# Nanobody variants against a MazG domain protein

The target was the NTP pyrophosphohydrolase MazG putative catalytic core domain-containing protein from Micromonosporaceae, possibly a single domain of it.

Target sequence: MIERMTDRWRREVADQEAAVAAGTLPRDEAYAAKAWPAEFIVGVDAALAAYERDVAELGTAPADKAIWAAVERVVLALNGVDEDFGGHIDTITREELCEYIDDVLTATGVDVEALTARRGRDGSELTDEWRDW

Starting nanobody (VHH) sequence: EVQLVESGGGLVQPGGSLRLSCAASGFTISDSFVAWYRQAPGKGRELVAGIFSYGMLAYADSVKGRFTISRDNAKNTLYLQMNSLRPEDTAVYYCAARGGYRGSVLSDQHWGQGTLVTVSS

Computed backbone of the complex, before any changes:
Amino acid sequence: MIERMTDRWRREVADQEAAVAAGTLPRDEAYAAKAWPAEFIVGVDAALAAYERDVAELGTAPADKAIWAAVERVVLALNGVDEDFGGHIDTITREELCEYIDDVLTATGVDVEALTARRGRDGSELTDEWRDW
Amino acid sequence: EVQLVESGGGLVQPGGSLRLSCAASGFTISDSFVAWYRQAPGKGRELVAGIFSYGMLAYADSVKGRFTISRDNAKNTLYLQMNSLRPEDTAVYYCAARGGYRGSVLSDQHWGQGTLVTVSS
Repeated sequence: MIERMTDRWRREVADQEAAVAAGTLPRDEAYAAKAWPAEFIVGVDAALAAYERDVAELGTAPADKAIWAAVERVVLALNGVDEDFGGHIDTITREELCEYIDDVLTATGVDVEALTARRGRDGSELTDEWRDW
Repeated sequence: EVQLVESGGGLVQPGGSLRLSCAASGFTISDSFVAWYRQAPGKGRELVAGIFSYGMLAYADSVKGRFTISRDNAKNTLYLQMNSLRPEDTAVYYCAARGGYRGSVLSDQHWGQGTLVTVSS
């Protein structure tokens, strides 16, 4: 299964907090909790979990319309997280999120290049129509 | 002018249920991130469940499947239904709200006074 970046963010926050408690990292250098506040992590995690369920429920050989609806829903959910907790989706995080959305589809056998080409789009534009982040 | 008033806490046995309410005034809860946090004795305050202004629900892993957050926009009230309660759920529960970047009247995070939930046999 594909690991969510939110699991990695939780580990980095936990590792830094443990290092602060052990005296091996100064508190003013423990930046992970500022980069990914708990509310942001939980919000992104919830959006991605819902997307994984949506994609799993598509079954075999899903219609393009159903695939695009799942992508629209997760992108709109992430728009809402960014609206409430802006400033945490930087360029790297944006690329990770876009890649994850693609990877979830690809893991189920969806050919994202073919899907996007049927709408006259490049595969890198999977999320572009709805993305505000 | 912004107020968050919690109610519904109490003493309950393990496996029991409680429903917390948070009456909000001075802002519209549907325009804000609203959430329940809790603070156990000797611990920091932690997020339990939240509703983003777009309507998405989010839960801490420790409460998924047992707690349900909801809101009634007409009553401007946030709820937390807590089922299958465990001793480790013992804490003061706080209602909280904050605005995002886009035009909320809330400047930062606002807190209620808290309501105590004790889960003990």

All structures and binding changes were computed, not measured in the lab. Residues are numbered sequentially along each chain, not by an antibody scheme.

The site was mostly helical, with small or hydrophobic target residues (V42, G43, A46, A47, G80, V81) alongside acidic ones (E39, D45, E83, D84) and the loop residue F85. The binder's CDR2 covered much of it through F52, S53, Y54, M56 and A58. Binder residues F33 in CDR1 and R98 in CDR3 met target F85, while framework Y37 and L47 met target E39. Each trial edited the best design so far, called the template.

## Trial 1: Y101S

Predicted binding by the Y101S variant surpassed that of the template. In CDR3, the tyrosine had only grazed target E83, whereas the serine hydrogen-bonded to it through both backbone and side chain. A short hydroxyl side chain probably suited this acidic spot better than a bulky ring. Elsewhere, binder D61 gained a salt bridge with target R10, although binder K64 also came near that positive charge. Y101S was carried forward.

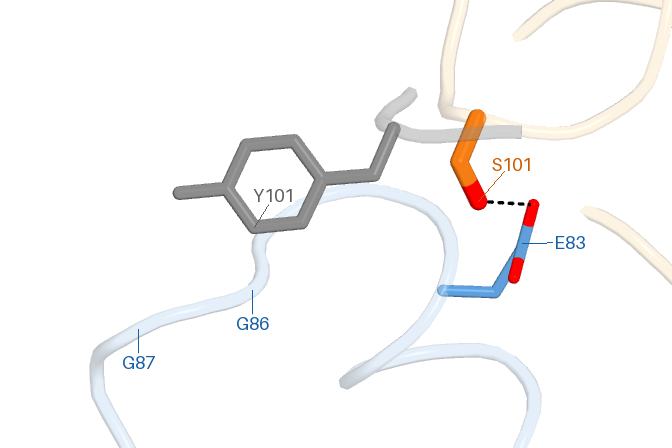
Y101S beside target E83, G86 and G87, with the old side chain in gray, the new one in orange and target residues in blue. Only one of the repeated predictions is pictured each time, with dashes for its possible hydrogen bonds; the description keeps to bonds found in a majority of the models.

## Trial 2: A58Y

After A58Y, the predicted affinity for the target was far lower. The CDR2 alanine had rested against target V42, and the variant could not be placed reliably on the target. A tyrosine ring may have been too large for the space a methyl group had filled.

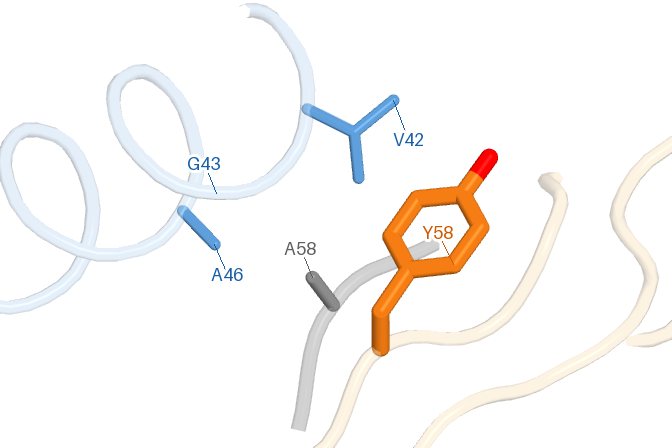
A58Y with target V42, G43 and A46.

## Trial 3: R102S

The R102S variant roughly matched the template in computed affinity. The CDR3 arginine had lain against target E83 and made a backbone hydrogen bond to it, while the serine made only glancing contact. Binder K64 also left the like charge of target R10, which may have offset the loss. The template kept R102.

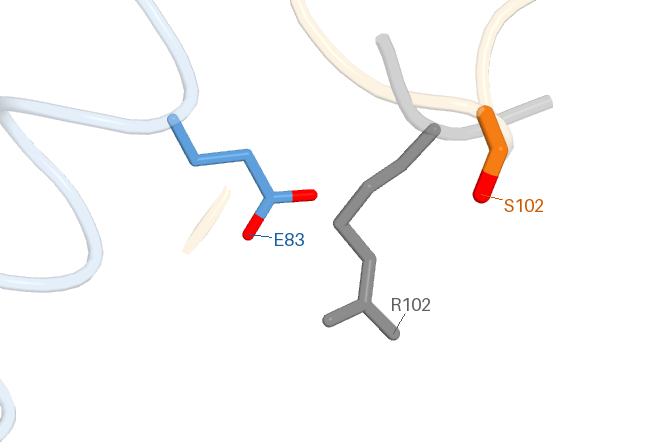
R102S with target E83.

## Trial 4: F33M

F33M was a probable impairment, with a large fall in predicted binding. The CDR1 phenylalanine had packed against target E39, D84 and F85, and no dependable pose emerged with methionine. Although still hydrophobic, a flexible chain presumably could not replace the broad, flat face of the ring.

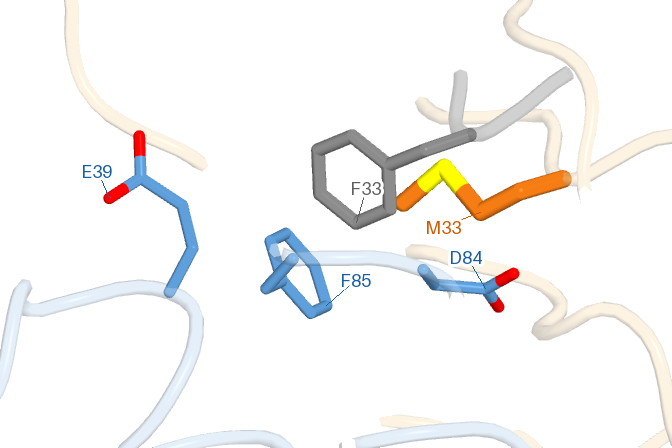
F33M with target E39, D84 and F85.

## Trial 5: S53F

After S53F, the binder was expected to show a large loss in affinity relative to the template. The CDR2 serine had hydrogen-bonded to target D84 through both backbone and side chain. The variant's placement was uncertain, but phenylalanine has no hydroxyl to offer a carboxylate, and its bulk may also have pushed the backbone away.

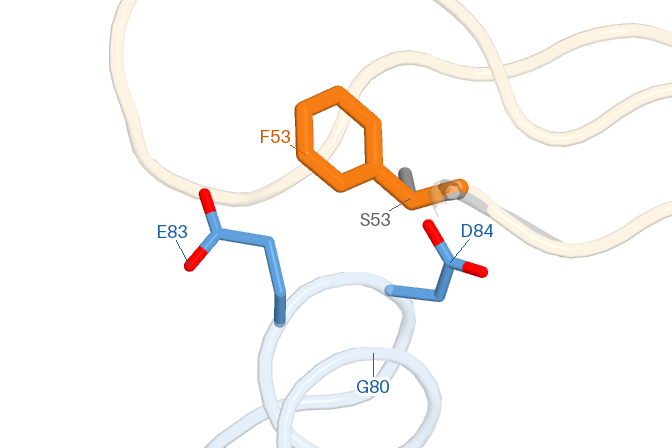
S53F with target G80, E83 and D84.

## Trial 6: F52N

Modelled binding by the F52N variant trailed far behind that of the template. In CDR2, F52 had spanned target G43, V81, D84 and F85, linking both stretches of the site. The variant had no convincing pose. A small polar amide was probably unable to cover this largely nonpolar surface.

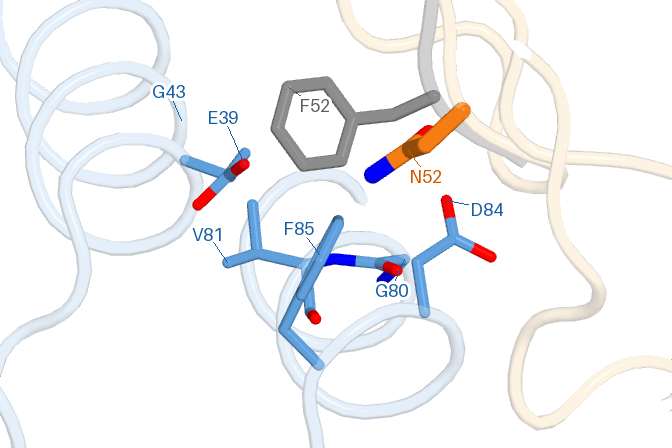
F52N, laid onto the earlier design's pose, with target E39, G43, G80, V81, D84 and F85.

## Trial 7: M56W

After M56W, the computed affinity was much lower. The CDR2 methionine had lain across target G43, A46 and A47, whose small size leaves the helix surface open to close approach. With tryptophan the complex became uncertain, suggesting that a rigid indole could not settle where the slimmer, flexible chain had.

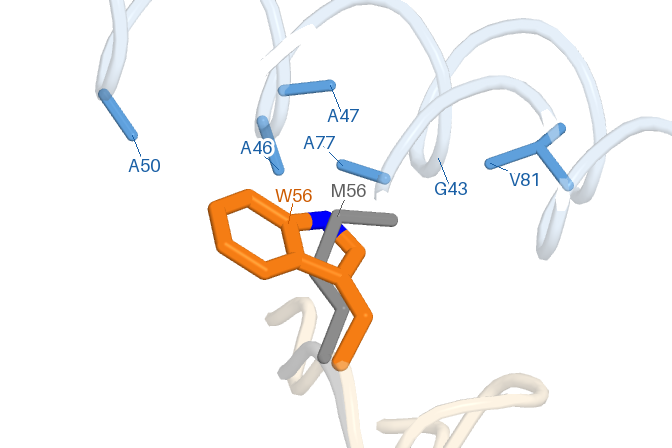
M56W with target G43, A46, A47, A50, A77 and V81.

## Trial 8: Y59I

With Y59I on the binder, predicted affinity decreased sharply relative to the template. The CDR2 tyrosine had only brushed target V42, yet the variant lacked a reliable pose. So light a contact did not explain the result.

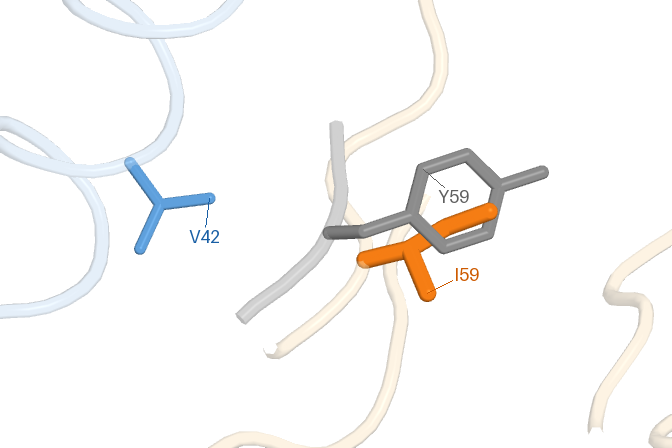
Y59I with target V42.

## Trial 9: Y59L

Y59L was predicted to be a severe impairment. Leucine also left the pose unresolved, so isoleucine's branching near the backbone was unlikely to be the whole problem. Given its marginal contact with target V42, the tyrosine may instead have supported the binder's own structure around CDR2.

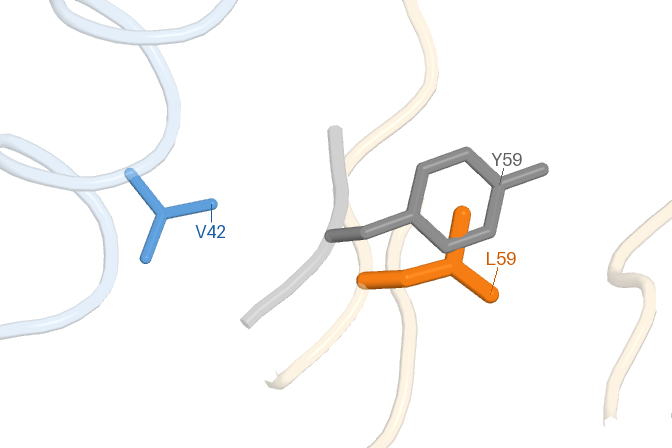
Y59L with target V42.

## Trial 10: R102P

After R102P, the binder was expected to lose affinity relative to the template. The arginine's packing and backbone hydrogen bond with target E83 disappeared, and proline made no lasting target contact. Salt bridges from binder D61 to target R10 and from binder K64 to target D45 were also lost, as was the unfavorable approach of K64 to R10. Since serine had been tolerated, the likelier cause was proline's constrained backbone, which lacks an amide hydrogen, rather than the missing charge.

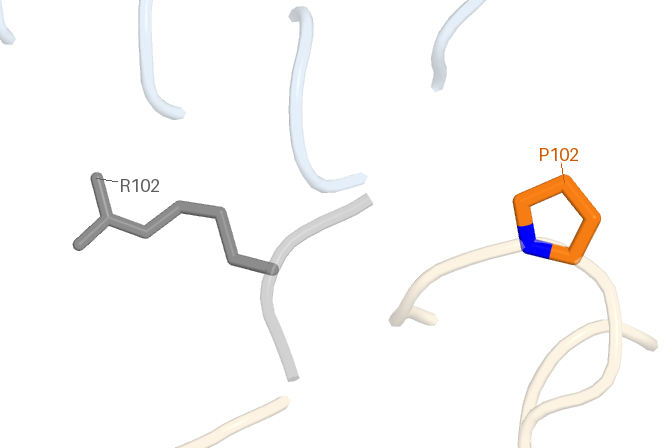
R102P, with the old binder laid onto the new pose and no target residue near enough to draw.

## Trial 11: F33L

Predicted binding by the F33L variant fell far short of the template's. Where the ring had met target E39, D84 and F85, leucine gave no trustworthy arrangement. Together with F33M, this suggested that the position needed aromatic shape as well as hydrophobicity.

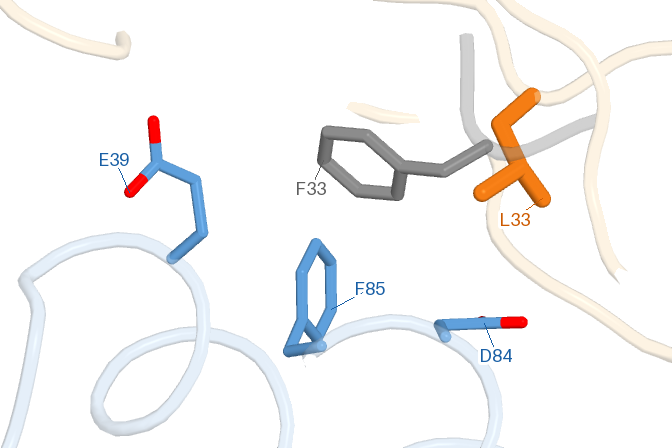
F33L with target E39, D84 and F85.

## Trial 12: A58L

After A58L, the modelled affinity was far lower. Leucine would be a chemically reasonable partner for target V42, which the alanine had touched, but the variant found no clear pose. As with tyrosine, size was the likely obstacle.

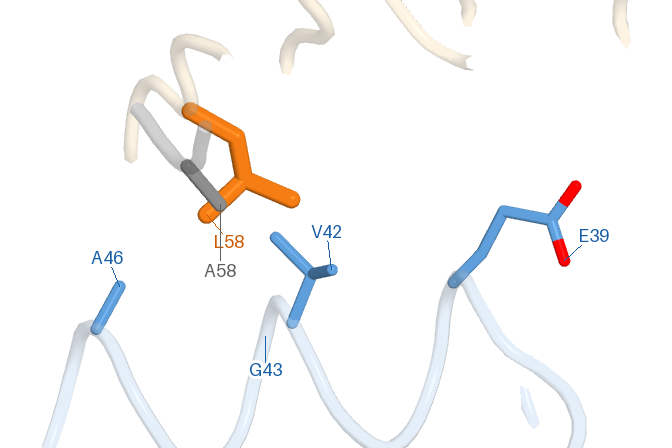
A58L with target E39, V42, G43 and A46.

## Trial 13: A58W

In the A58W variant, computed affinity decreased greatly relative to the template. The close fit of alanine against target V42 again gave way to an uncertain complex. Tyrosine, leucine and tryptophan all fared alike, consistent with a gap too narrow for large side chains, whether aromatic or aliphatic.

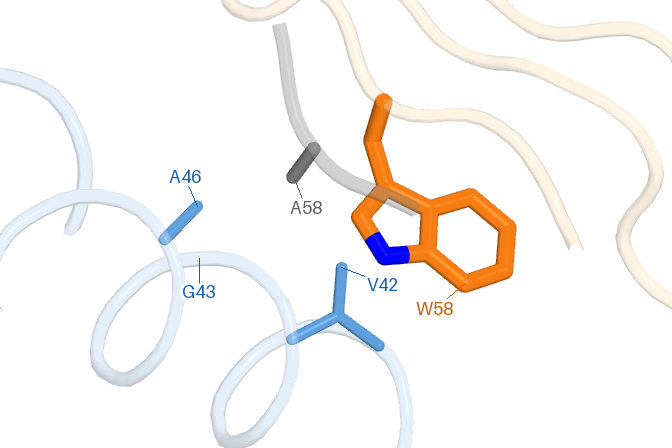
A58W with target V42, G43 and A46.

## Trial 14: R98K

R98K was a probable improvement in predicted binding. Like the arginine, the CDR3 lysine hydrogen-bonded to the backbone of target D84 and packed against target F85. Elsewhere, binder F33 lost its packing on target E39, binder D61 lost its salt bridge with target R10, and binder K64 moved away from R10. These mixed changes did not clearly explain the gain, though the slimmer cation may have fitted more easily. R98K joined Y101S in the template.

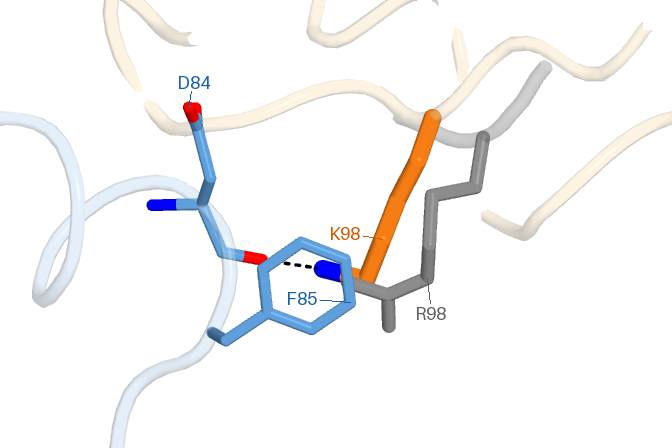
R98K with target D84 and F85.

## Trial 15: Y54F

After Y54F, the binder was expected to show a large gain in affinity over the template. The CDR2 tyrosine had packed against target L76, N79 and G80, whereas phenylalanine lay on A77, G80 and V81. Removing the hydroxyl probably let the ring settle onto this nonpolar helical patch without burying a polar group. Binder F33 also regained its packing on target E39, and binder K64 again approached target R10. Y54F was kept.

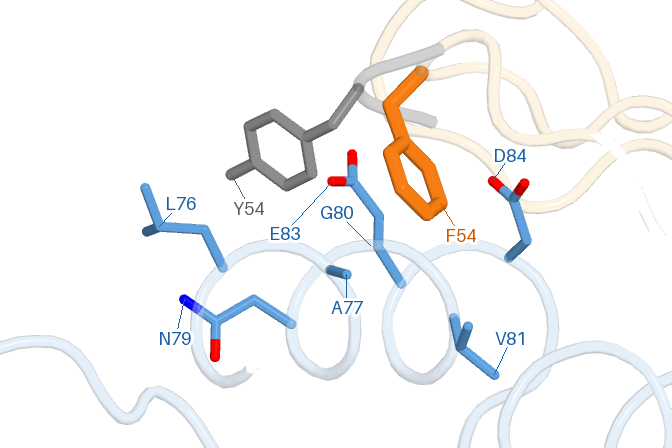
Y54F with target L76, A77, N79, G80, V81, E83 and D84.

## Y54F/R98K/Y101S

The best design of the series was Y54F/R98K/Y101S, which ranked far above the start and had a confidently predicted interface.

Final sequence: EVQLVESGGGLVQPGGSLRLSCAASGFTISDSFVAWYRQAPGKGRELVAGIFSFGMLAYADSVKGRFTISRDNAKNTLYLQMNSLRPEDTAVYYCAAKGGSRGSVLSDQHWGQGTLVTVSS

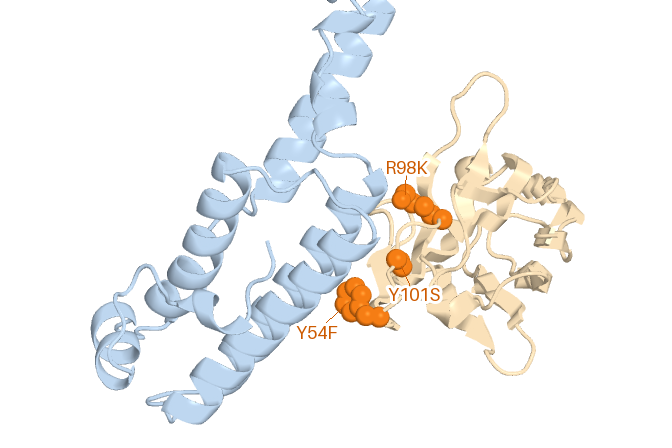
The whole final complex, with the target in pale blue, the binder in pale orange and side chains that differ from the start as orange spheres.

The predictions favored a closely fitted hydrophobic core on the binder. It consisted of phenylalanines at 33 and 52 around target F85, another at 54 over target A77, G80 and V81, a flexible methionine at 56, and a small alanine at 58 against target V42. Framework Y37 and L47 kept their contacts with target E39 but were never varied.

Along the acidic edge, the predictions favored hydrogen-bond donors. Binder S53, K98 and S101 all engaged target D84 in the final complex, S101 having switched from E83. Position 102 accepted arginine or serine. The framework salt bridge to target R10 came and went without tracking the outcomes.

The predictions disfavored bulky replacements at binder positions 53, 56 and 58, aliphatic residues in place of F33 or Y59, a small polar residue at 52, and proline at 102.